The starting design is a nanobody with no settled place on its target, an NADPH-dependent FMN reductase-like domain-containing protein from unclassified Elusimicrobiota. Every structure and outcome described here is computed, and none rests on a binding measurement.

The target sequence is: MKLLAIYGSPRENGNTDILLNEAVKVAGTNKYAVEKLFIRDLNIKPCRGCRACDTTGNCVIFDDMTAKVYPLLETCDIVVISSPVFYYGLPGHLKCMIDRAQCFWAKKYLIKSQISNLKFEIERRGGFICAGATKGEKLFDGVRLTVKYFYDSFNIKYAEELFVRRVDQKGEVLAVDAVKDAYEFGKKITA

The starting nanobody is: QVQLQESGGGLVQAGGSLRLSCAASGSLSSMNMLGWYRQAPGKQRELVAVIISGRTMYADSVKGRFTISRDNAKNTVYLQMDSLRPEDTAVYYCNAFSIGSRTKDYWGQGTQVTVSS

Residues are numbered sequentially along each chain, not by an antibody scheme. Each mutant is made from the running best, initially the starting design, and compared with it. All mutations are in the binder.

The first mutant pairs N95T and G100D in CDR3 and gives a predicted loss. It shortens a polar side chain and puts a charge in place of a flexible glycine. Neither design has a dependable pose, so no contact explains the result.

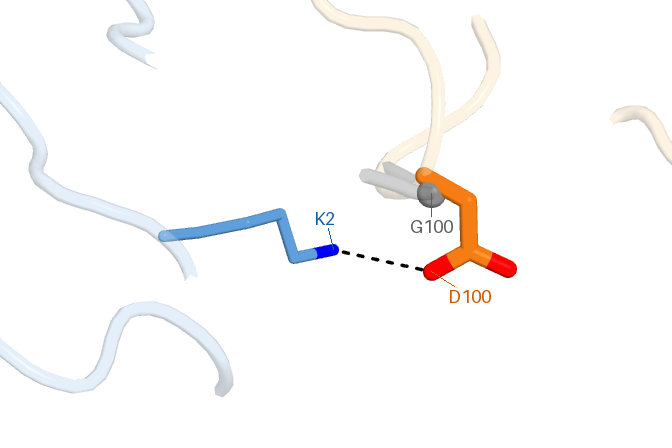
G100D near target K2, with the old binder laid onto the new pose; in close-ups the old side chain is gray, the new one orange and target residues blue. Throughout, dashed lines are the polar contacts of just the one model drawn; the discussion ignores those that don't recur across predictions.

S101A with D105P, also in CDR3, brings a predicted loss. A hydroxyl and a negative charge go, and proline restricts the backbone, but the binder's placement remains too uncertain to assign a cause.

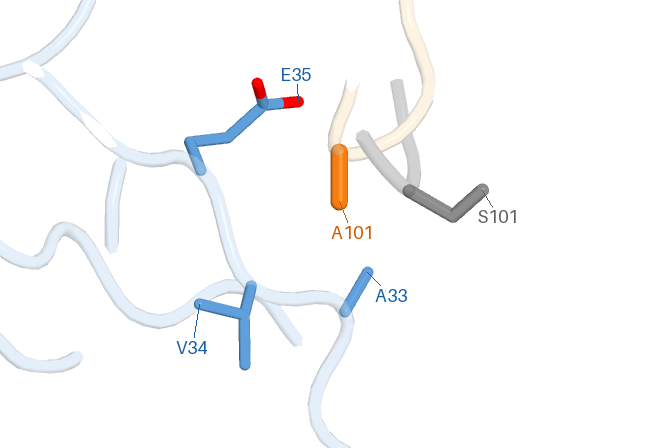
S101A beside target A33, V34 and E35.

For M57K in CDR2, the outcome is a predicted loss. A long, nonpolar side chain becomes a charged one, again without a reliable interface to interpret. The starting design stays the running best.

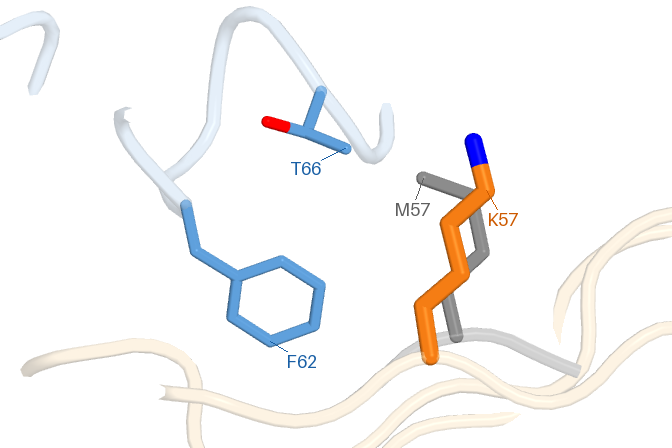
M57K with target F62 and T66.

Combining V50I in CDR2 with N95Q and G100S in CDR3 yields a predicted loss. Each side chain grows a little, the binder still finds no definite site, and the three effects cannot be separated.

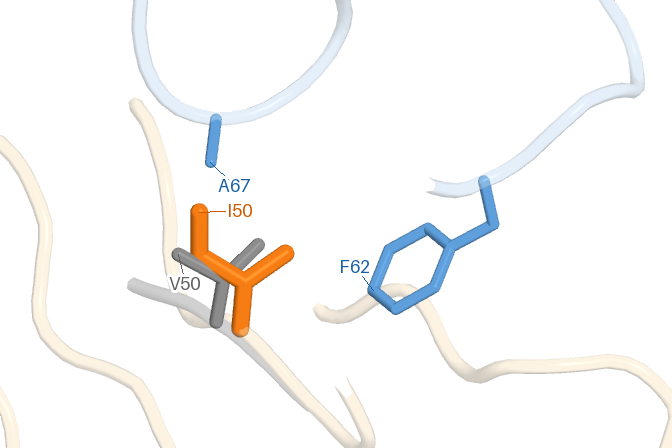
V50I with target F62 and A67.

F97W and I99Y in CDR3 produce a predicted gain and become part of the running best. A credible pose now appears. Binder W97 rests against target L37, on a strand, and K68 and L72, on a helix, while binder Y99 meets P71 and L72 of that helix. Broad aromatic rings plausibly suit these nonpolar side chains and the hydrocarbon stem of the lysine, though neither mutation can be credited alone.

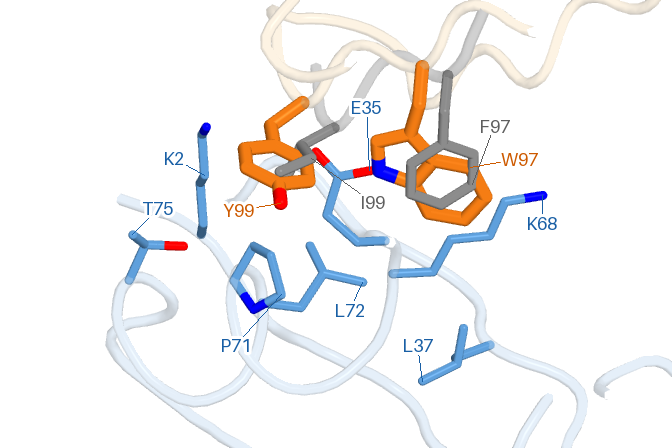
F97W and I99Y among target residues including L37, K68, P71 and L72.

With W97K and S101Y in CDR3 comes a large predicted loss. The pose is no longer dependable. Binder S101 only grazed target A33, whereas W97 covered target L37, K68 and L72. Replacing that ring with a positive charge beside a target lysine is a likely cause, although the tyrosine may share the blame.

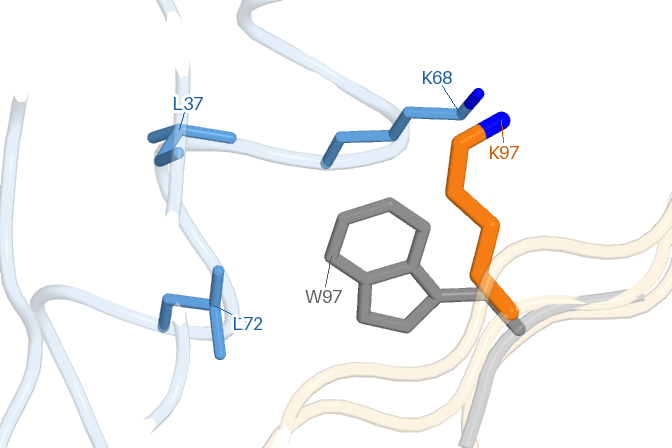
W97K with target L37, K68 and L72, the mutant laid onto the earlier design's pose.

The CDR2 pair I52K and Y58F results in a large predicted loss. Binder I52 lay against target A67 and P71, Y58 only brushed target F62, and the mutant has no clear placement. Alanine and proline side chains offer nothing to compensate a charge, which suggests the lysine is the more damaging change.

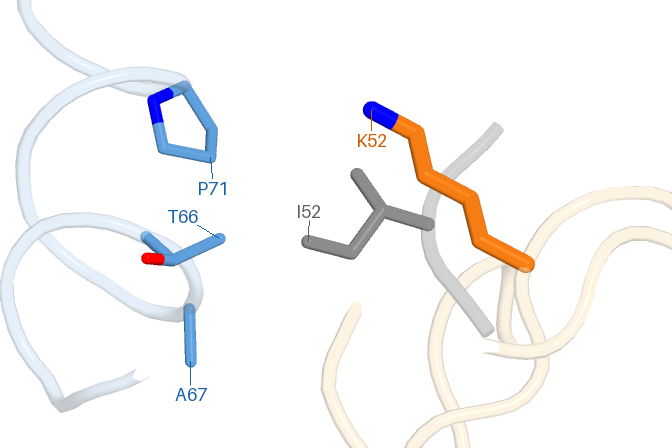
I52K with target T66, A67 and P71.

Three consecutive CDR3 mutations, S101L, R102T and T103P, give a large predicted gain and are carried forward. Binder L101 leans on target V34, where serine hardly reached A33. P103 trades threonine's hydrogen bond to target E35 for packing against K36 and F38, and position 102 makes no lasting contact before or after.

The neighbors shift too. Binder M33 reaches target A67, Y99 exchanges target P71 for E35 and K68, and W97 lets go of target L72. Nonpolar cover along the target strand, perhaps helped by a stiffer loop, may explain the improvement, which belongs to the three together.

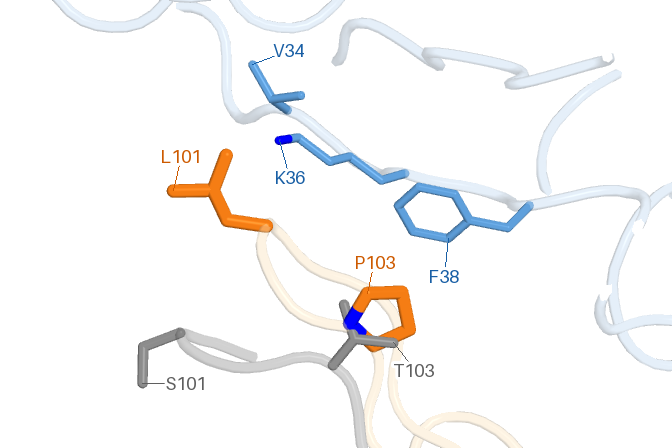
S101L and T103P with target V34, K36 and F38, the old binder laid onto the new pose.

L101Y, alone in CDR3, adds a predicted gain and joins the running best. Leucine touched only target V34. Tyrosine spans target V24, V34 and K36, and its backbone hydrogen-bonds to that of V34, although binder Y99 loses target K68. The ring seems to bridge the strand and a neighboring helix while the main chain pairs with the strand's edge.

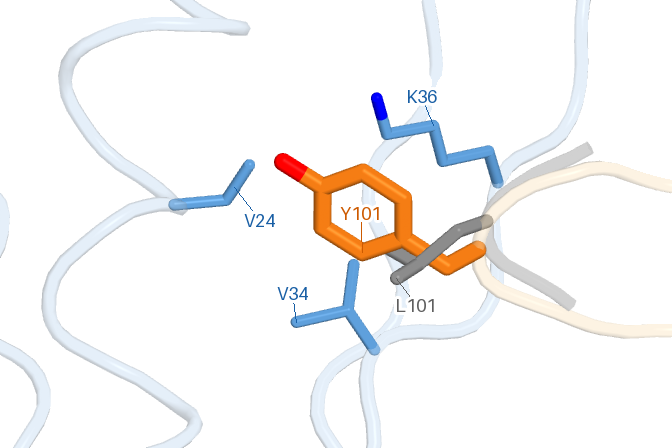
L101Y with target V24, V34 and K36.

M57K, tried in CDR2 of this design, makes no appreciable predicted difference and is not kept. Lysine lies against target F62 as methionine did, and binder Y99 regains target K68. The lysine's long stem can probably stand in for methionine here. Since the same mutation set the starting design back, its effect depends on the rest of the binder.

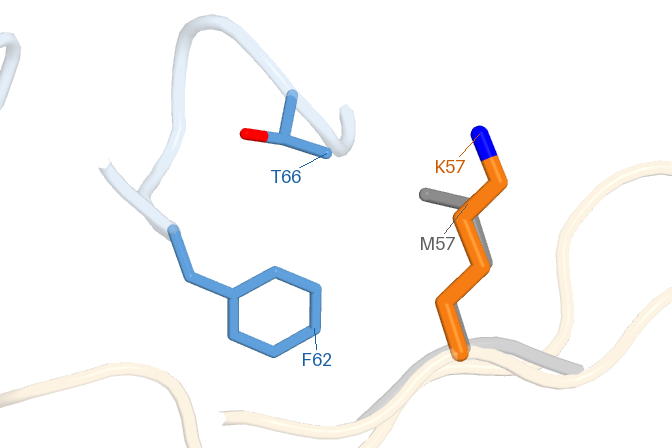
M57K with target F62 and T66.

A large predicted loss follows P103Y in CDR3. Proline fitted against target K36 and F38, and with tyrosine the binder has no reliable pose. The larger ring may not fit, or the loop may need proline's constraint on its backbone.

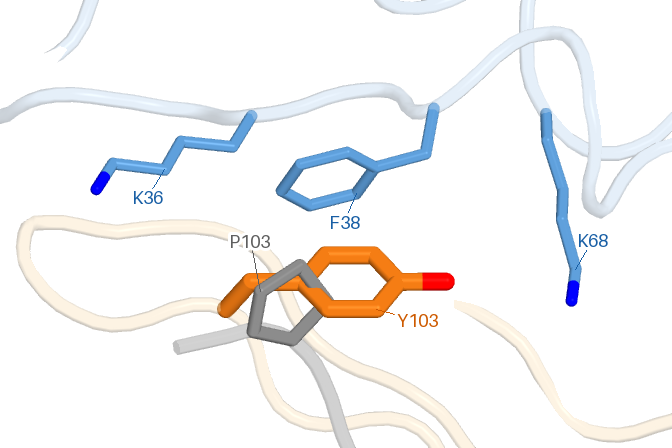
P103Y with target K36, F38 and K68.

I52V in CDR2 together with Y101T in CDR3 leads to a predicted loss. Binder V52 keeps target P71 but no longer reaches A67. T101 keeps both the backbone bond and the packing with target V34, but gives up V24 and K36. Both smaller side chains cover less surface, so either could be responsible.

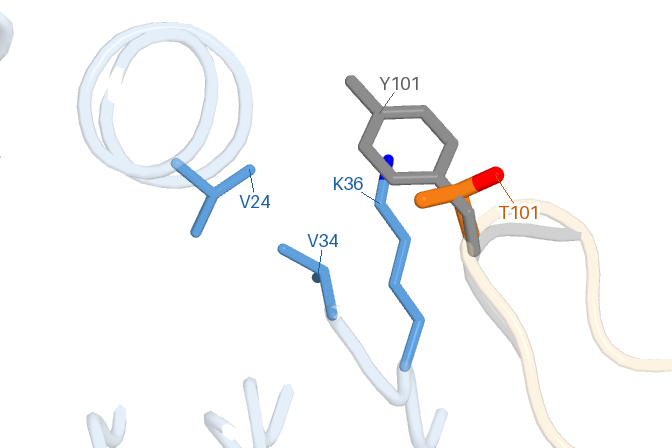
Y101T with target V24, V34 and K36.

For I52W and Y58I in CDR2, the result is a large predicted loss. Tryptophan retains target P71 and loses A67, position 58 still only skims target F62, and binder V50 comes away from F62. The bulky ring may hold CDR2 off the helix, though losing the tyrosine could also matter.

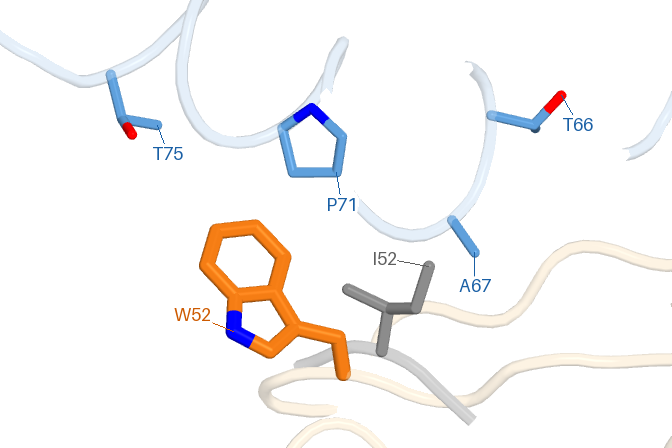
I52W with target T66, A67, P71 and T75.

Y99F removes a single hydroxyl from CDR3 and incurs a predicted loss. Binder Y99 lay against target L72, and phenylalanine touches K68 and P71 as well. The contacts do not explain this result: touching more residues need not make a better design.

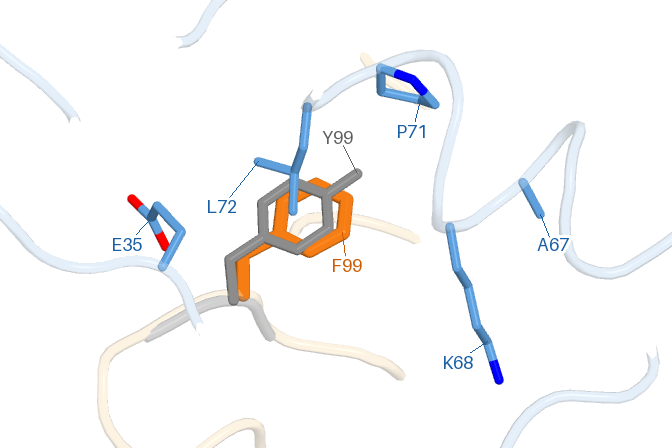
Y99F with target E35, A67, K68, P71 and L72.

M57T in CDR2 causes a large predicted loss. Methionine's packing against target F62, in a loop, gives way to an uncertain pose. Because lysine is tolerated in this same design, the position appears to need length and flexibility, which the short, branched threonine lacks.

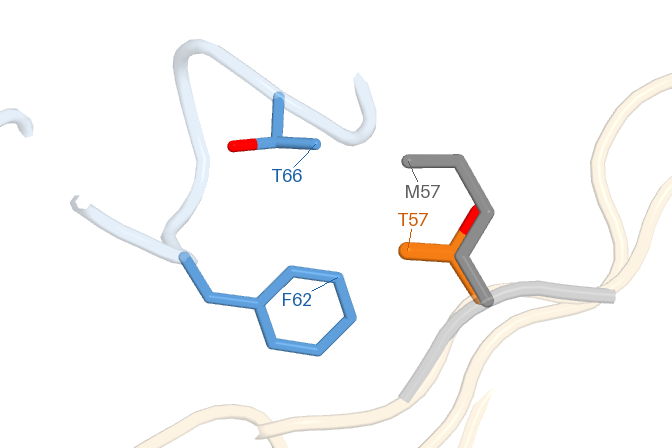
M57T with target F62 and T66, the mutant laid onto the earlier design's pose.

M31F in CDR1, M57K in CDR2 and Y101L in CDR3 together show a large predicted loss. Binder M31 had no consistent contact, M57 met target F62, and Y101 lay across target V24, V34 and K36. The mutant has no trustworthy pose from which to apportion the damage.

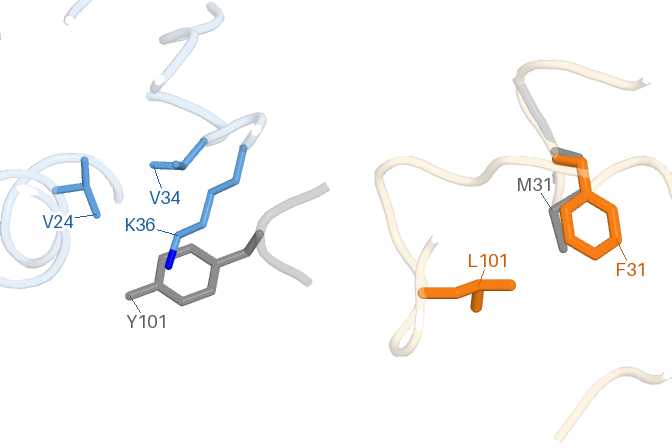
M31F and Y101L, with target V24, V34 and K36 drawn and the mutant laid onto the earlier design's pose.

M57K and Y101L without the CDR1 mutation give a predicted loss. Binder K57 still meets target F62, but L101 holds only target V34 and lacks the backbone bond. As M57K alone is neutral, the leucine is the probable cause. The milder loss also implicates M31F in the previous mutant, perhaps through the shape of CDR1.

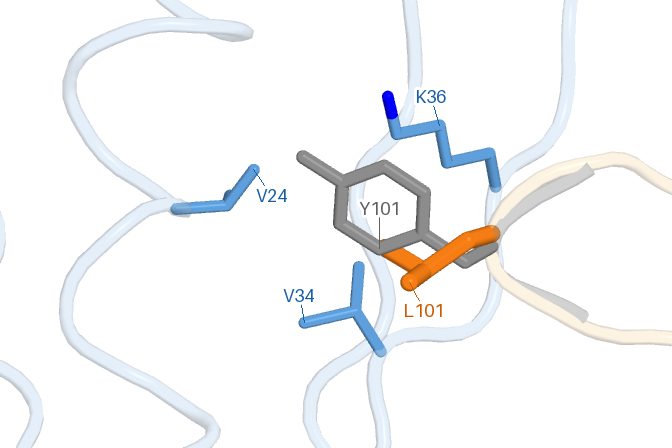
Y101L with target V24, V34 and K36.

M33N in CDR1 and Y99A in CDR3 deliver a predicted gain, and both are kept. Binder N33 hydrogen-bonds to the backbone of target A67, where methionine only packed against that residue. A99 touches target E35, where tyrosine lay on L72.

Around them, binder framework residue Y37 gains a hydrogen bond to target K68, while binder N95 loses its hydrogen bond and D105 its salt bridge to that lysine. Binder V50 switches from target F62 to A67. Two smaller side chains may let the binder settle differently against the helix, though their separate contributions are unknown.

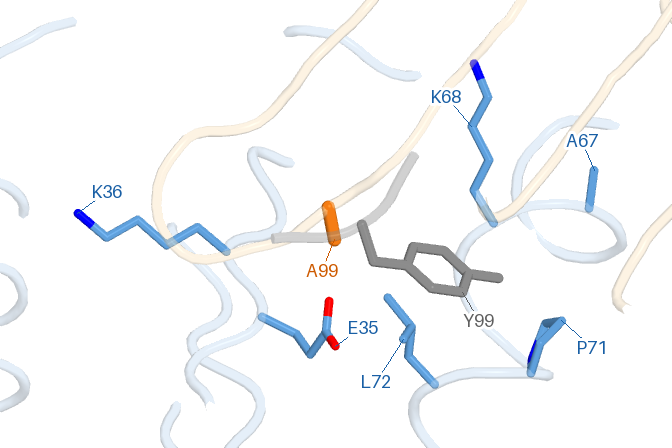
Y99A with target E35, K36, A67, K68, P71 and L72.

This mutant is the best design overall, with a confidently modelled interface and a large predicted gain over the start. Relative to the starting nanobody, it carries M33N, F97W, I99A, S101Y, R102T and T103P.

Its sequence is: QVQLQESGGGLVQAGGSLRLSCAASGSLSSMNNLGWYRQAPGKQRELVAVIISGRTMYADSVKGRFTISRDNAKNTVYLQMDSLRPEDTAVYYCNAWSAGYTPKDYWGQGTQVTVSS

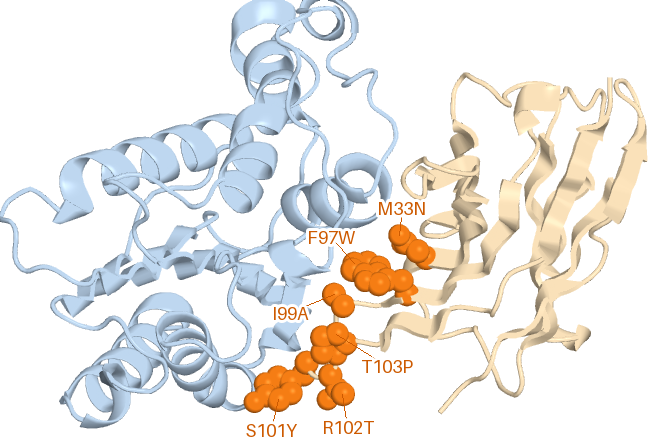
The whole final complex, with the target pale blue, the binder pale orange and the side chains that differ from the start as orange spheres.

The predictions favor a binder that lays CDR3 along the target strand from V34 to F38. Binder G100 and Y101 supply backbone hydrogen bonds, the first to target E35 and K36 and the second to V34. Tyrosine is preferred at 101, covering target V34 and K36, and proline at 103, against K36 and F38. A broad ring at 97 suits target L37 and K68. Position 99 needs no ring, at least when asparagine occupies 33.

On the target's helix and adjoining loop, the predictions favor a medium-sized nonpolar residue at binder 52, against target A67 and P71, and a long, flexible one at 57, against F62. Binder V50 adds packing on target A67, as L47 and A59 do on F62. Polar groups complete the interface: binder N33 bonds to the backbone of target A67, Y37 to target D64 and K68, and the backbone of R45 to target N43.

They disfavor threonine at binder 57, tyrosine at 103, leucine in place of Y101 and phenylalanine in place of Y99. On the weaker evidence of combined mutations, they also argue against lysine at 52 or 97, valine or tryptophan at 52, threonine at 101 and phenylalanine at 31.